Reshaping an antibody interface against a TusA family sulfurtransferase

An arginine projected from a β-strand of the target, a bacterial TusA family sulfurtransferase, and met both chains of an antibody Fv. Beside it lay a nonpolar patch of leucine, valine and methionine, while a nearby helix presented another arginine. None of the antibodies described here was made or assayed; their structures and binding are predictions.

Target: MSAPDRPGVTRRLDTRGSYCPRPVIDTDKAMRELAAGEVLEVLADDIGVKLDLPAWCRAHRQRLLAVEEEGRLIRVLIMKVGDSP

Starting Fv: VH: EVQLQQSGPVLVKPGASVKMSCKASGYSLKYSLINWVKQSRGKSLEWLGLINIPIDLITYNQKFRGKATLTVDKSSSTAYMELNSLTSEDSAVYYCARQHLLRPEDYYWGQGTLVTVSA VL: DIVMTQSHKFMSTSVGDRVSITCKASQDVFDYVAWFQQKPGQSPKLLIYSASNRHTGVPDRFTGSGSGTDFTFTISSVQAEDLAVYYCQQYYYAITTFGAGTKLELK

The prefixes H: and L: mark the heavy and light chains, and unprefixed residues belong to the target. Numbering is sequential along each chain, with no antibody scheme. Each mutant was compared with its parent, the best design up to that point.

The H:Ile55→Thr + L:Tyr93→Val mutant was predicted to be a far weaker binder than the parent. H:Ile55 had rested against Arg6, Val39 and Leu65, and L:Tyr93 against Leu64, Leu65 and Ala66. Both mutations removed nonpolar surface, a plausible cost, but the mutant could not be placed reliably on the target.

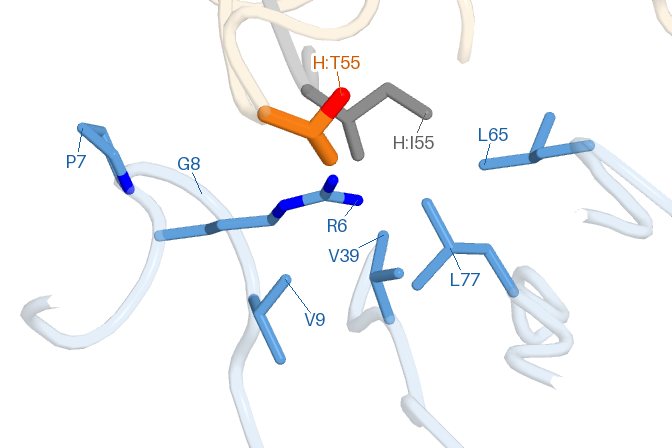
H:Ile55→Thr near Arg6, Val39 and Leu65, with the old side chain gray, the new one orange and target residues blue. The close-ups each come from a single predicted structure, whose polar contacts are dashed; the text goes by what most predictions agree on, which may be fewer bonds.

Bearing L:Tyr91→Ala, the Fv bound with about the same predicted strength, and the parent was retained. The backbone hydrogen bond from L:Tyr91 to Arg63 gave way to a glancing contact, while H:Ile55 gained a backbone hydrogen bond to Arg6. The ring therefore appeared dispensable.

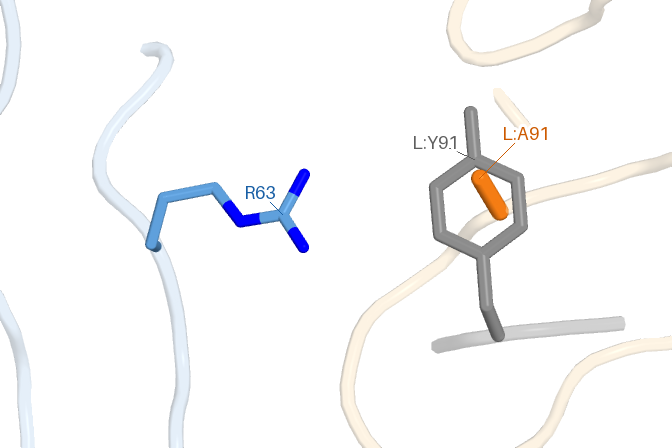
L:Tyr91→Ala beside Arg63.

The H:Ile55→Trp + L:Asp28→Ser mutant was expected to bind far less strongly. No dependable complex emerged. L:Asp28 had made no steady contact, so suspicion fell on crowding by tryptophan among Arg6, Val39 and Leu65, although the mutations were not separated.

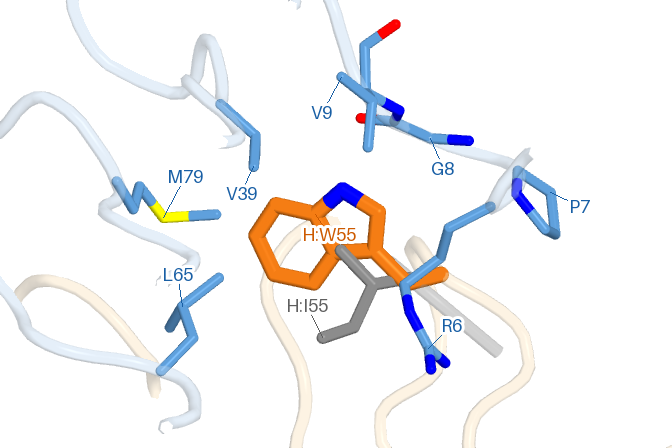
H:Ile55→Trp superimposed on the parent's pose, near Arg6, Val39 and Leu65.

H:His100→Asp + L:Tyr92→Phe was predicted to leave the Fv better able to bind, and this mutant became the parent. L:Tyr92 had made a backbone hydrogen bond to Arg63; phenylalanine instead nestled among Pro54, Cys57, Arg58 and Leu64, a largely nonpolar recess that may suit a ring without a hydroxyl. H:Asp100 only grazed Arg63, where histidine had made no lasting contact, but its negative charge could also have helped. Elsewhere, H:Ile55 reached Leu77, L:Asp28 reached Arg58 and L:Phe30 reached Arg61.

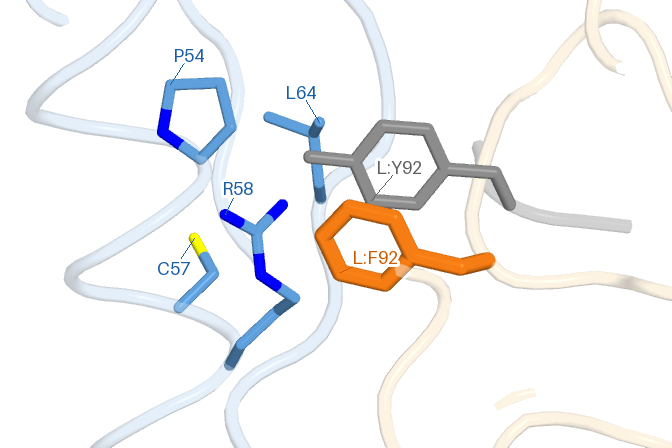
L:Tyr92→Phe with Pro54, Cys57, Arg58 and Leu64.

The H:Tyr31→Asn + H:Leu33→Tyr mutant was computed to be a much weaker binder than the parent. H:Tyr31 had covered Gly37 and Met79, and H:Leu33 had just brushed Arg63. Either the lost aromatic cover or the added bulk could have been responsible; without a reliable bound structure, the cause stayed open.

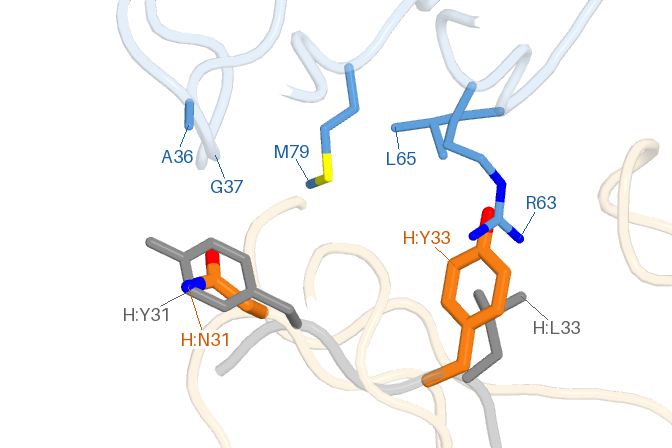
H:Tyr31→Asn + H:Leu33→Tyr near Gly37, Arg63 and Met79.

With L:Phe30→Ser, the Fv was predicted to bind more strongly, and the mutation was carried forward. Phenylalanine had lain against Arg58 and Arg61, whereas serine touched only Arg58. The contacts alone did not explain the gain, though a small polar residue may sit more comfortably beside these charged side chains.

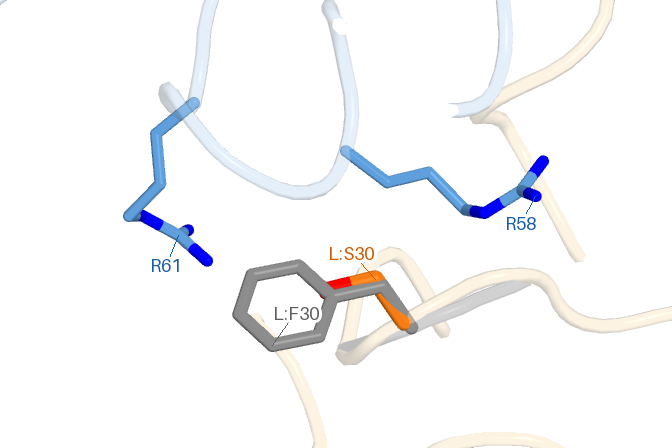
L:Phe30→Ser beside Arg58 and Arg61.

The H:Ile55→Trp + H:Leu102→Phe mutant was expected to bind much less strongly. H:Ile55 had fitted against Arg6, Val39 and Leu65, and H:Leu102 against Gly37, Met79 and Val81. With both enlarged, no convincing binding arrangement was found, suggesting that hydrophobicity could not substitute for shape.

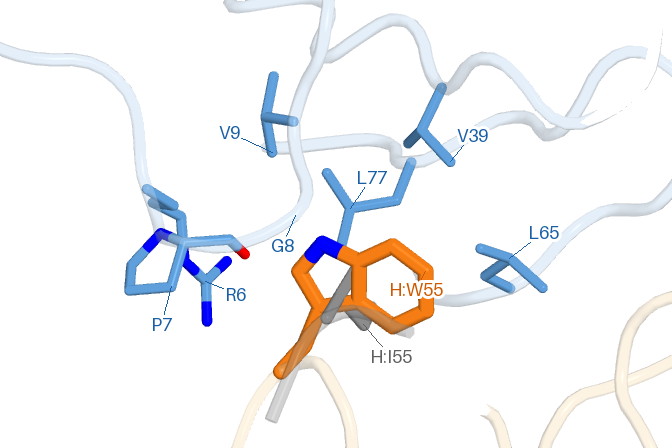
H:Ile55→Trp with Arg6, Val39, Leu65 and Leu77.

L:Asp28→Trp was predicted to leave the Fv less able to bind. In this parent, the aspartate formed a salt bridge with Arg58. Tryptophan still touched that arginine but could not pair with its charge, and the hydrogen bond from L:Tyr93 to Arg58 also disappeared. These losses apparently outweighed a new hydrogen bond from L:Tyr32 to the Gln62 backbone and a contact between L:Tyr93 and Val67.

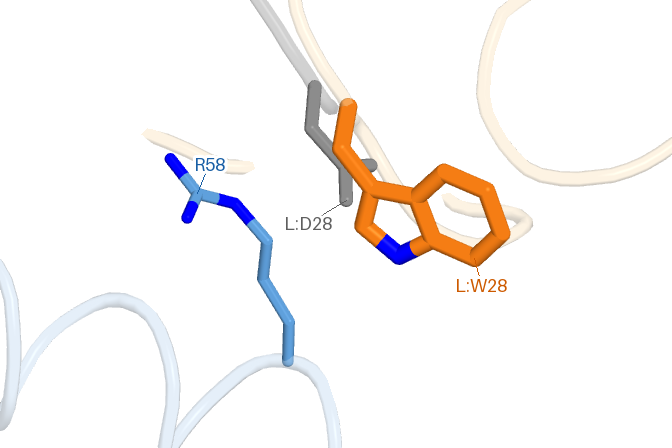
L:Asp28→Trp beside Arg58.

The H:Pro54→Ile + L:Ser30→Glu mutant was modelled as a far weaker binder than the parent. H:Pro54 had touched Met79 and L:Ser30 had touched Arg58, but the mutant's position was too uncertain to assign contacts. An extra acid near the arginines was evidently no guarantee of improvement, although replacing proline might itself have disturbed the heavy-chain loop.

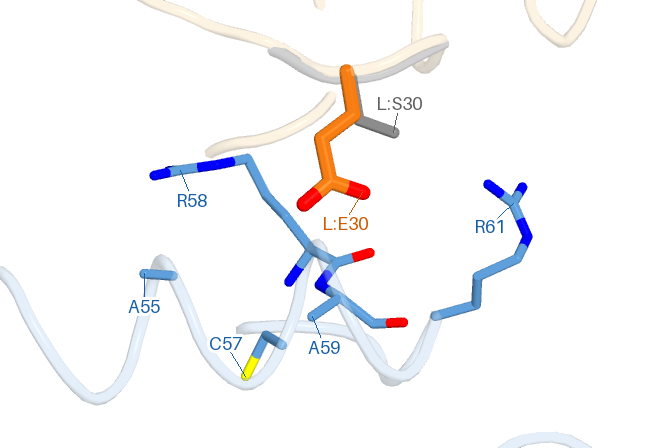
L:Ser30→Glu superimposed on the parent's pose, near Arg58 and Arg61.

Bearing H:Leu57→Val + L:Phe92→Tyr, the Fv was computed to bind less strongly. H:Val57 remained peripheral, like the leucine before it. The restored L:Tyr92 formed a hydrogen bond to Arg58 and a backbone one to Arg63, but gave up Pro54, Cys57 and Leu64. L:Tyr93 also lost its bond to Arg58, and H:Ile55 its contact with Val39. The new polar contacts seemingly did not repay the lost packing.

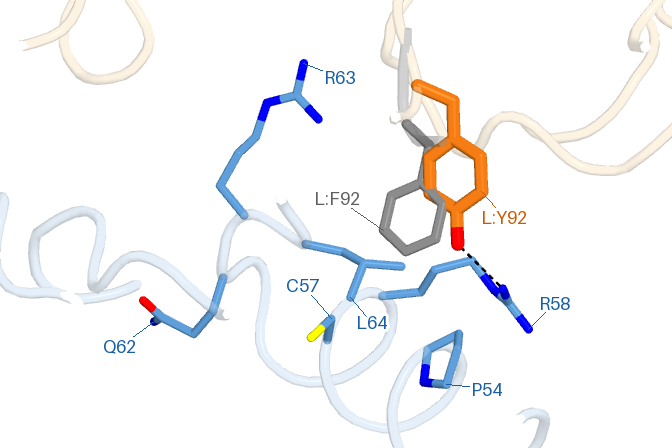
L:Phe92→Tyr with Pro54, Cys57, Arg58, Arg63 and Leu64.

The H:Tyr31→Gln + L:Tyr91→Trp mutant was expected to bind far less strongly. Glutamine kept no steady contact where H:Tyr31 had covered Gly37 and Met79. L:Trp91 leaned on Arg63 without the former backbone hydrogen bond, and L:Tyr32 lost touch with that arginine, although H:Ile55 gained a backbone bond to Arg6. Either mutation could have been costly.

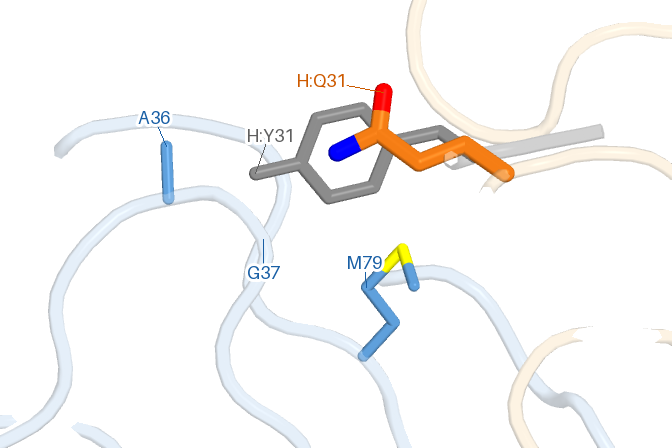
H:Tyr31→Gln near Ala36, Gly37 and Met79.

H:Ile55→Leu + L:Phe92→Asp was predicted to leave the Fv much less able to bind. H:Leu55 kept Arg6 and Leu65 but exchanged Val39 for Leu77. L:Asp92 traded the ring's packing for a salt bridge to Arg58, while L:Asp28 lost its own bridge to that residue and H:Leu101 parted from Arg63. In effect, one ion pair replaced another, probably leaving nothing to offset the vacated recess.

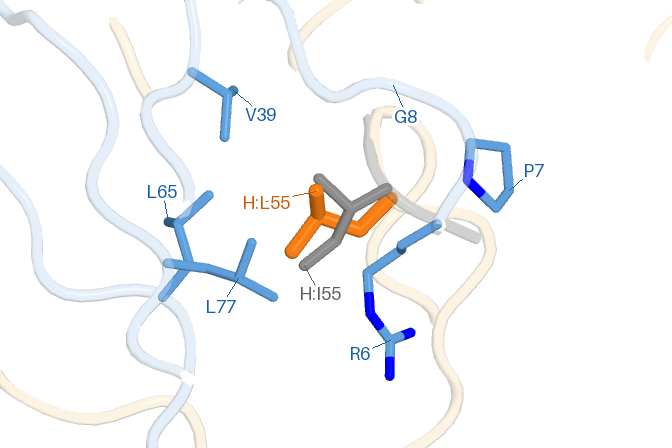
H:Ile55→Leu with Arg6, Val39, Leu65 and Leu77.

The H:Pro54→Leu + L:Tyr93→Trp mutant was essentially no different from the parent in predicted binding and was not kept. H:Leu54 held Met79 and added Val39, while H:Ile55 lost Val39 and gained a backbone hydrogen bond to Arg6. L:Trp93 kept Leu64 and exchanged the hydrogen bond to Arg58 for contact with the target's Pro54. H:Leu102 also lost Val81, and the gains and losses may have cancelled.

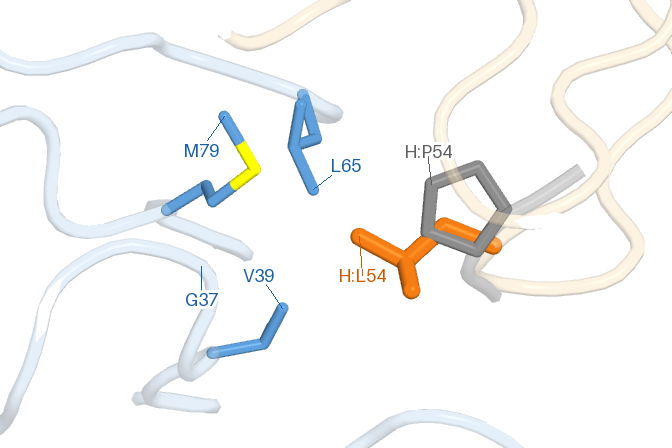
H:Pro54→Leu near Val39 and Met79.

With L:Tyr32→Phe + L:Ala94→Pro, the Fv was predicted to bind more strongly and became the parent. L:Phe32 retained Arg63 and added Arg61. L:Pro94 settled against Leu64 and Leu65, where alanine had scarcely reached Leu65, and L:Ser30 gained a hydrogen bond to the Arg58 backbone. Proline may also have stiffened its loop, but neither mutation could be credited alone.

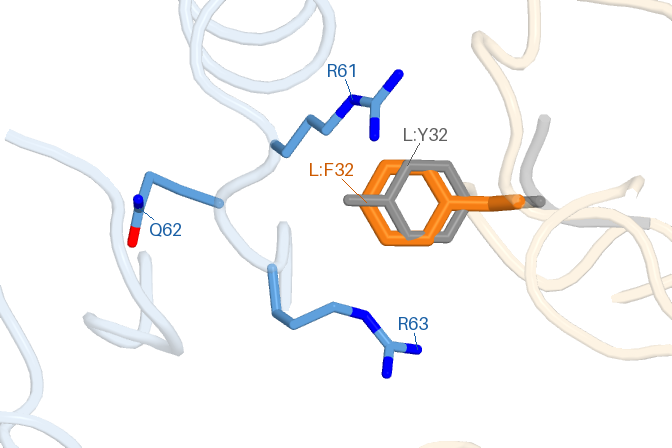
L:Tyr32→Phe beside Arg61, Gln62 and Arg63.

The H:Leu57→Tyr + H:Leu101→Glu mutant was computed to be a far weaker binder than the parent. H:Tyr57 firmed up marginal contacts with Ala66 and Glu68. H:Glu101 formed a salt bridge with Arg63, which leucine had simply lain against, yet remained on Leu65 and Met79. Stripping water from a carboxylate on that nonpolar surface probably cost more than the ion pair returned, though the tyrosine may have contributed.

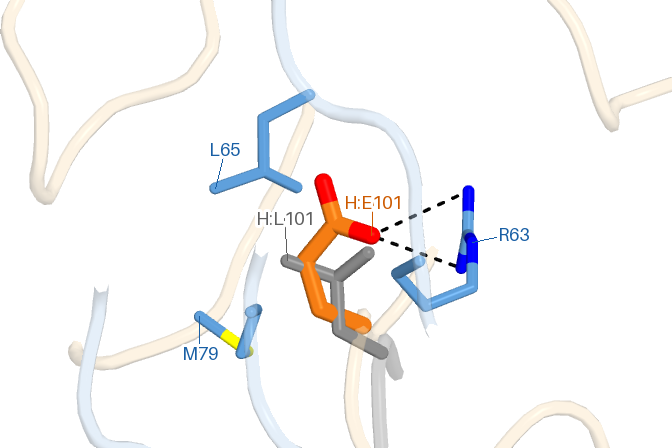
H:Leu101→Glu with Arg63, Leu65 and Met79.

L:Phe92→Tyr + L:Pro94→Tyr was expected to leave the Fv much less able to bind. L:Tyr92 hydrogen-bonded to Arg58 and the Pro54 backbone but lost Cys57 and Leu64, and L:Tyr93 again lost its bond to Arg58. L:Tyr94 extended the proline's contacts to Ala66 and Val67, with a hydrogen bond to the Val67 backbone. Poorer filling of the recess or a looser loop may have outweighed this broader footprint.

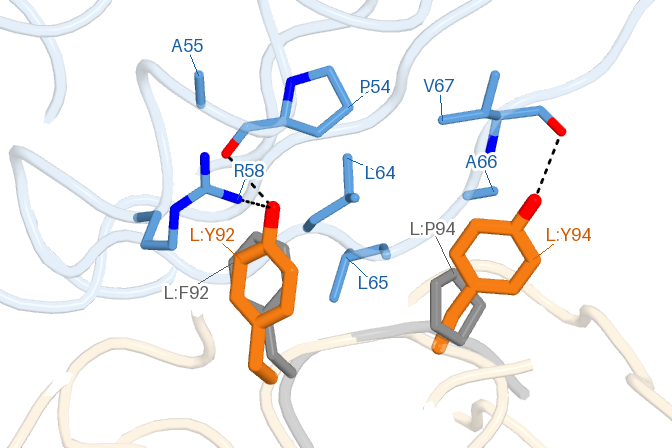
L:Phe92→Tyr + L:Pro94→Tyr with Pro54, Arg58 and Leu64 through Val67.

The best design overall carried H:His100→Asp + L:Phe30→Ser + L:Tyr32→Phe + L:Tyr92→Phe + L:Ala94→Pro. It was predicted to bind far better than the starting Fv, with a confidently modelled interface.

Final Fv: VH: EVQLQQSGPVLVKPGASVKMSCKASGYSLKYSLINWVKQSRGKSLEWLGLINIPIDLITYNQKFRGKATLTVDKSSSTAYMELNSLTSEDSAVYYCARQDLLRPEDYYWGQGTLVTVSA VL: DIVMTQSHKFMSTSVGDRVSITCKASQDVSDFVAWFQQKPGQSPKLLIYSASNRHTGVPDRFTGSGSGTDFTFTISSVQAEDLAVYYCQQYFYPITTFGAGTKLELK

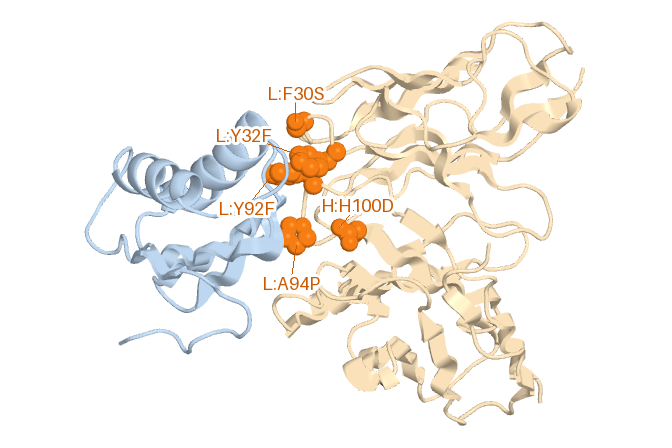
The whole final complex, with the target pale blue, the Fv pale orange and side chains that differ from the start as orange spheres.

Against this target, the predictions favored a heavy chain that covered the patch around Gly37, Val39, Leu65 and Met79 with an aromatic ring at H:31 and aliphatic side chains at H:55, H:101 and H:102. Every mutant altering these positions fared much worse, although each carried a second mutation. In the light chain, they favored phenylalanine at L:92 between helix and strand, an acid at L:28 and a small polar residue at L:30 facing Arg58, and the combination of phenylalanine at L:32 against Arg61 and Arg63 with proline at L:94 against Leu64 and Leu65. L:91 tolerated alanine.

The predictions argued against sacrificing the L:Asp28 salt bridge and, less directly, against tryptophan at H:55, amides at H:31, a charge at H:101, and a hydroxyl or carboxylate at L:92. New hydrogen bonds and salt bridges were generally a poor exchange for well-fitted nonpolar packing.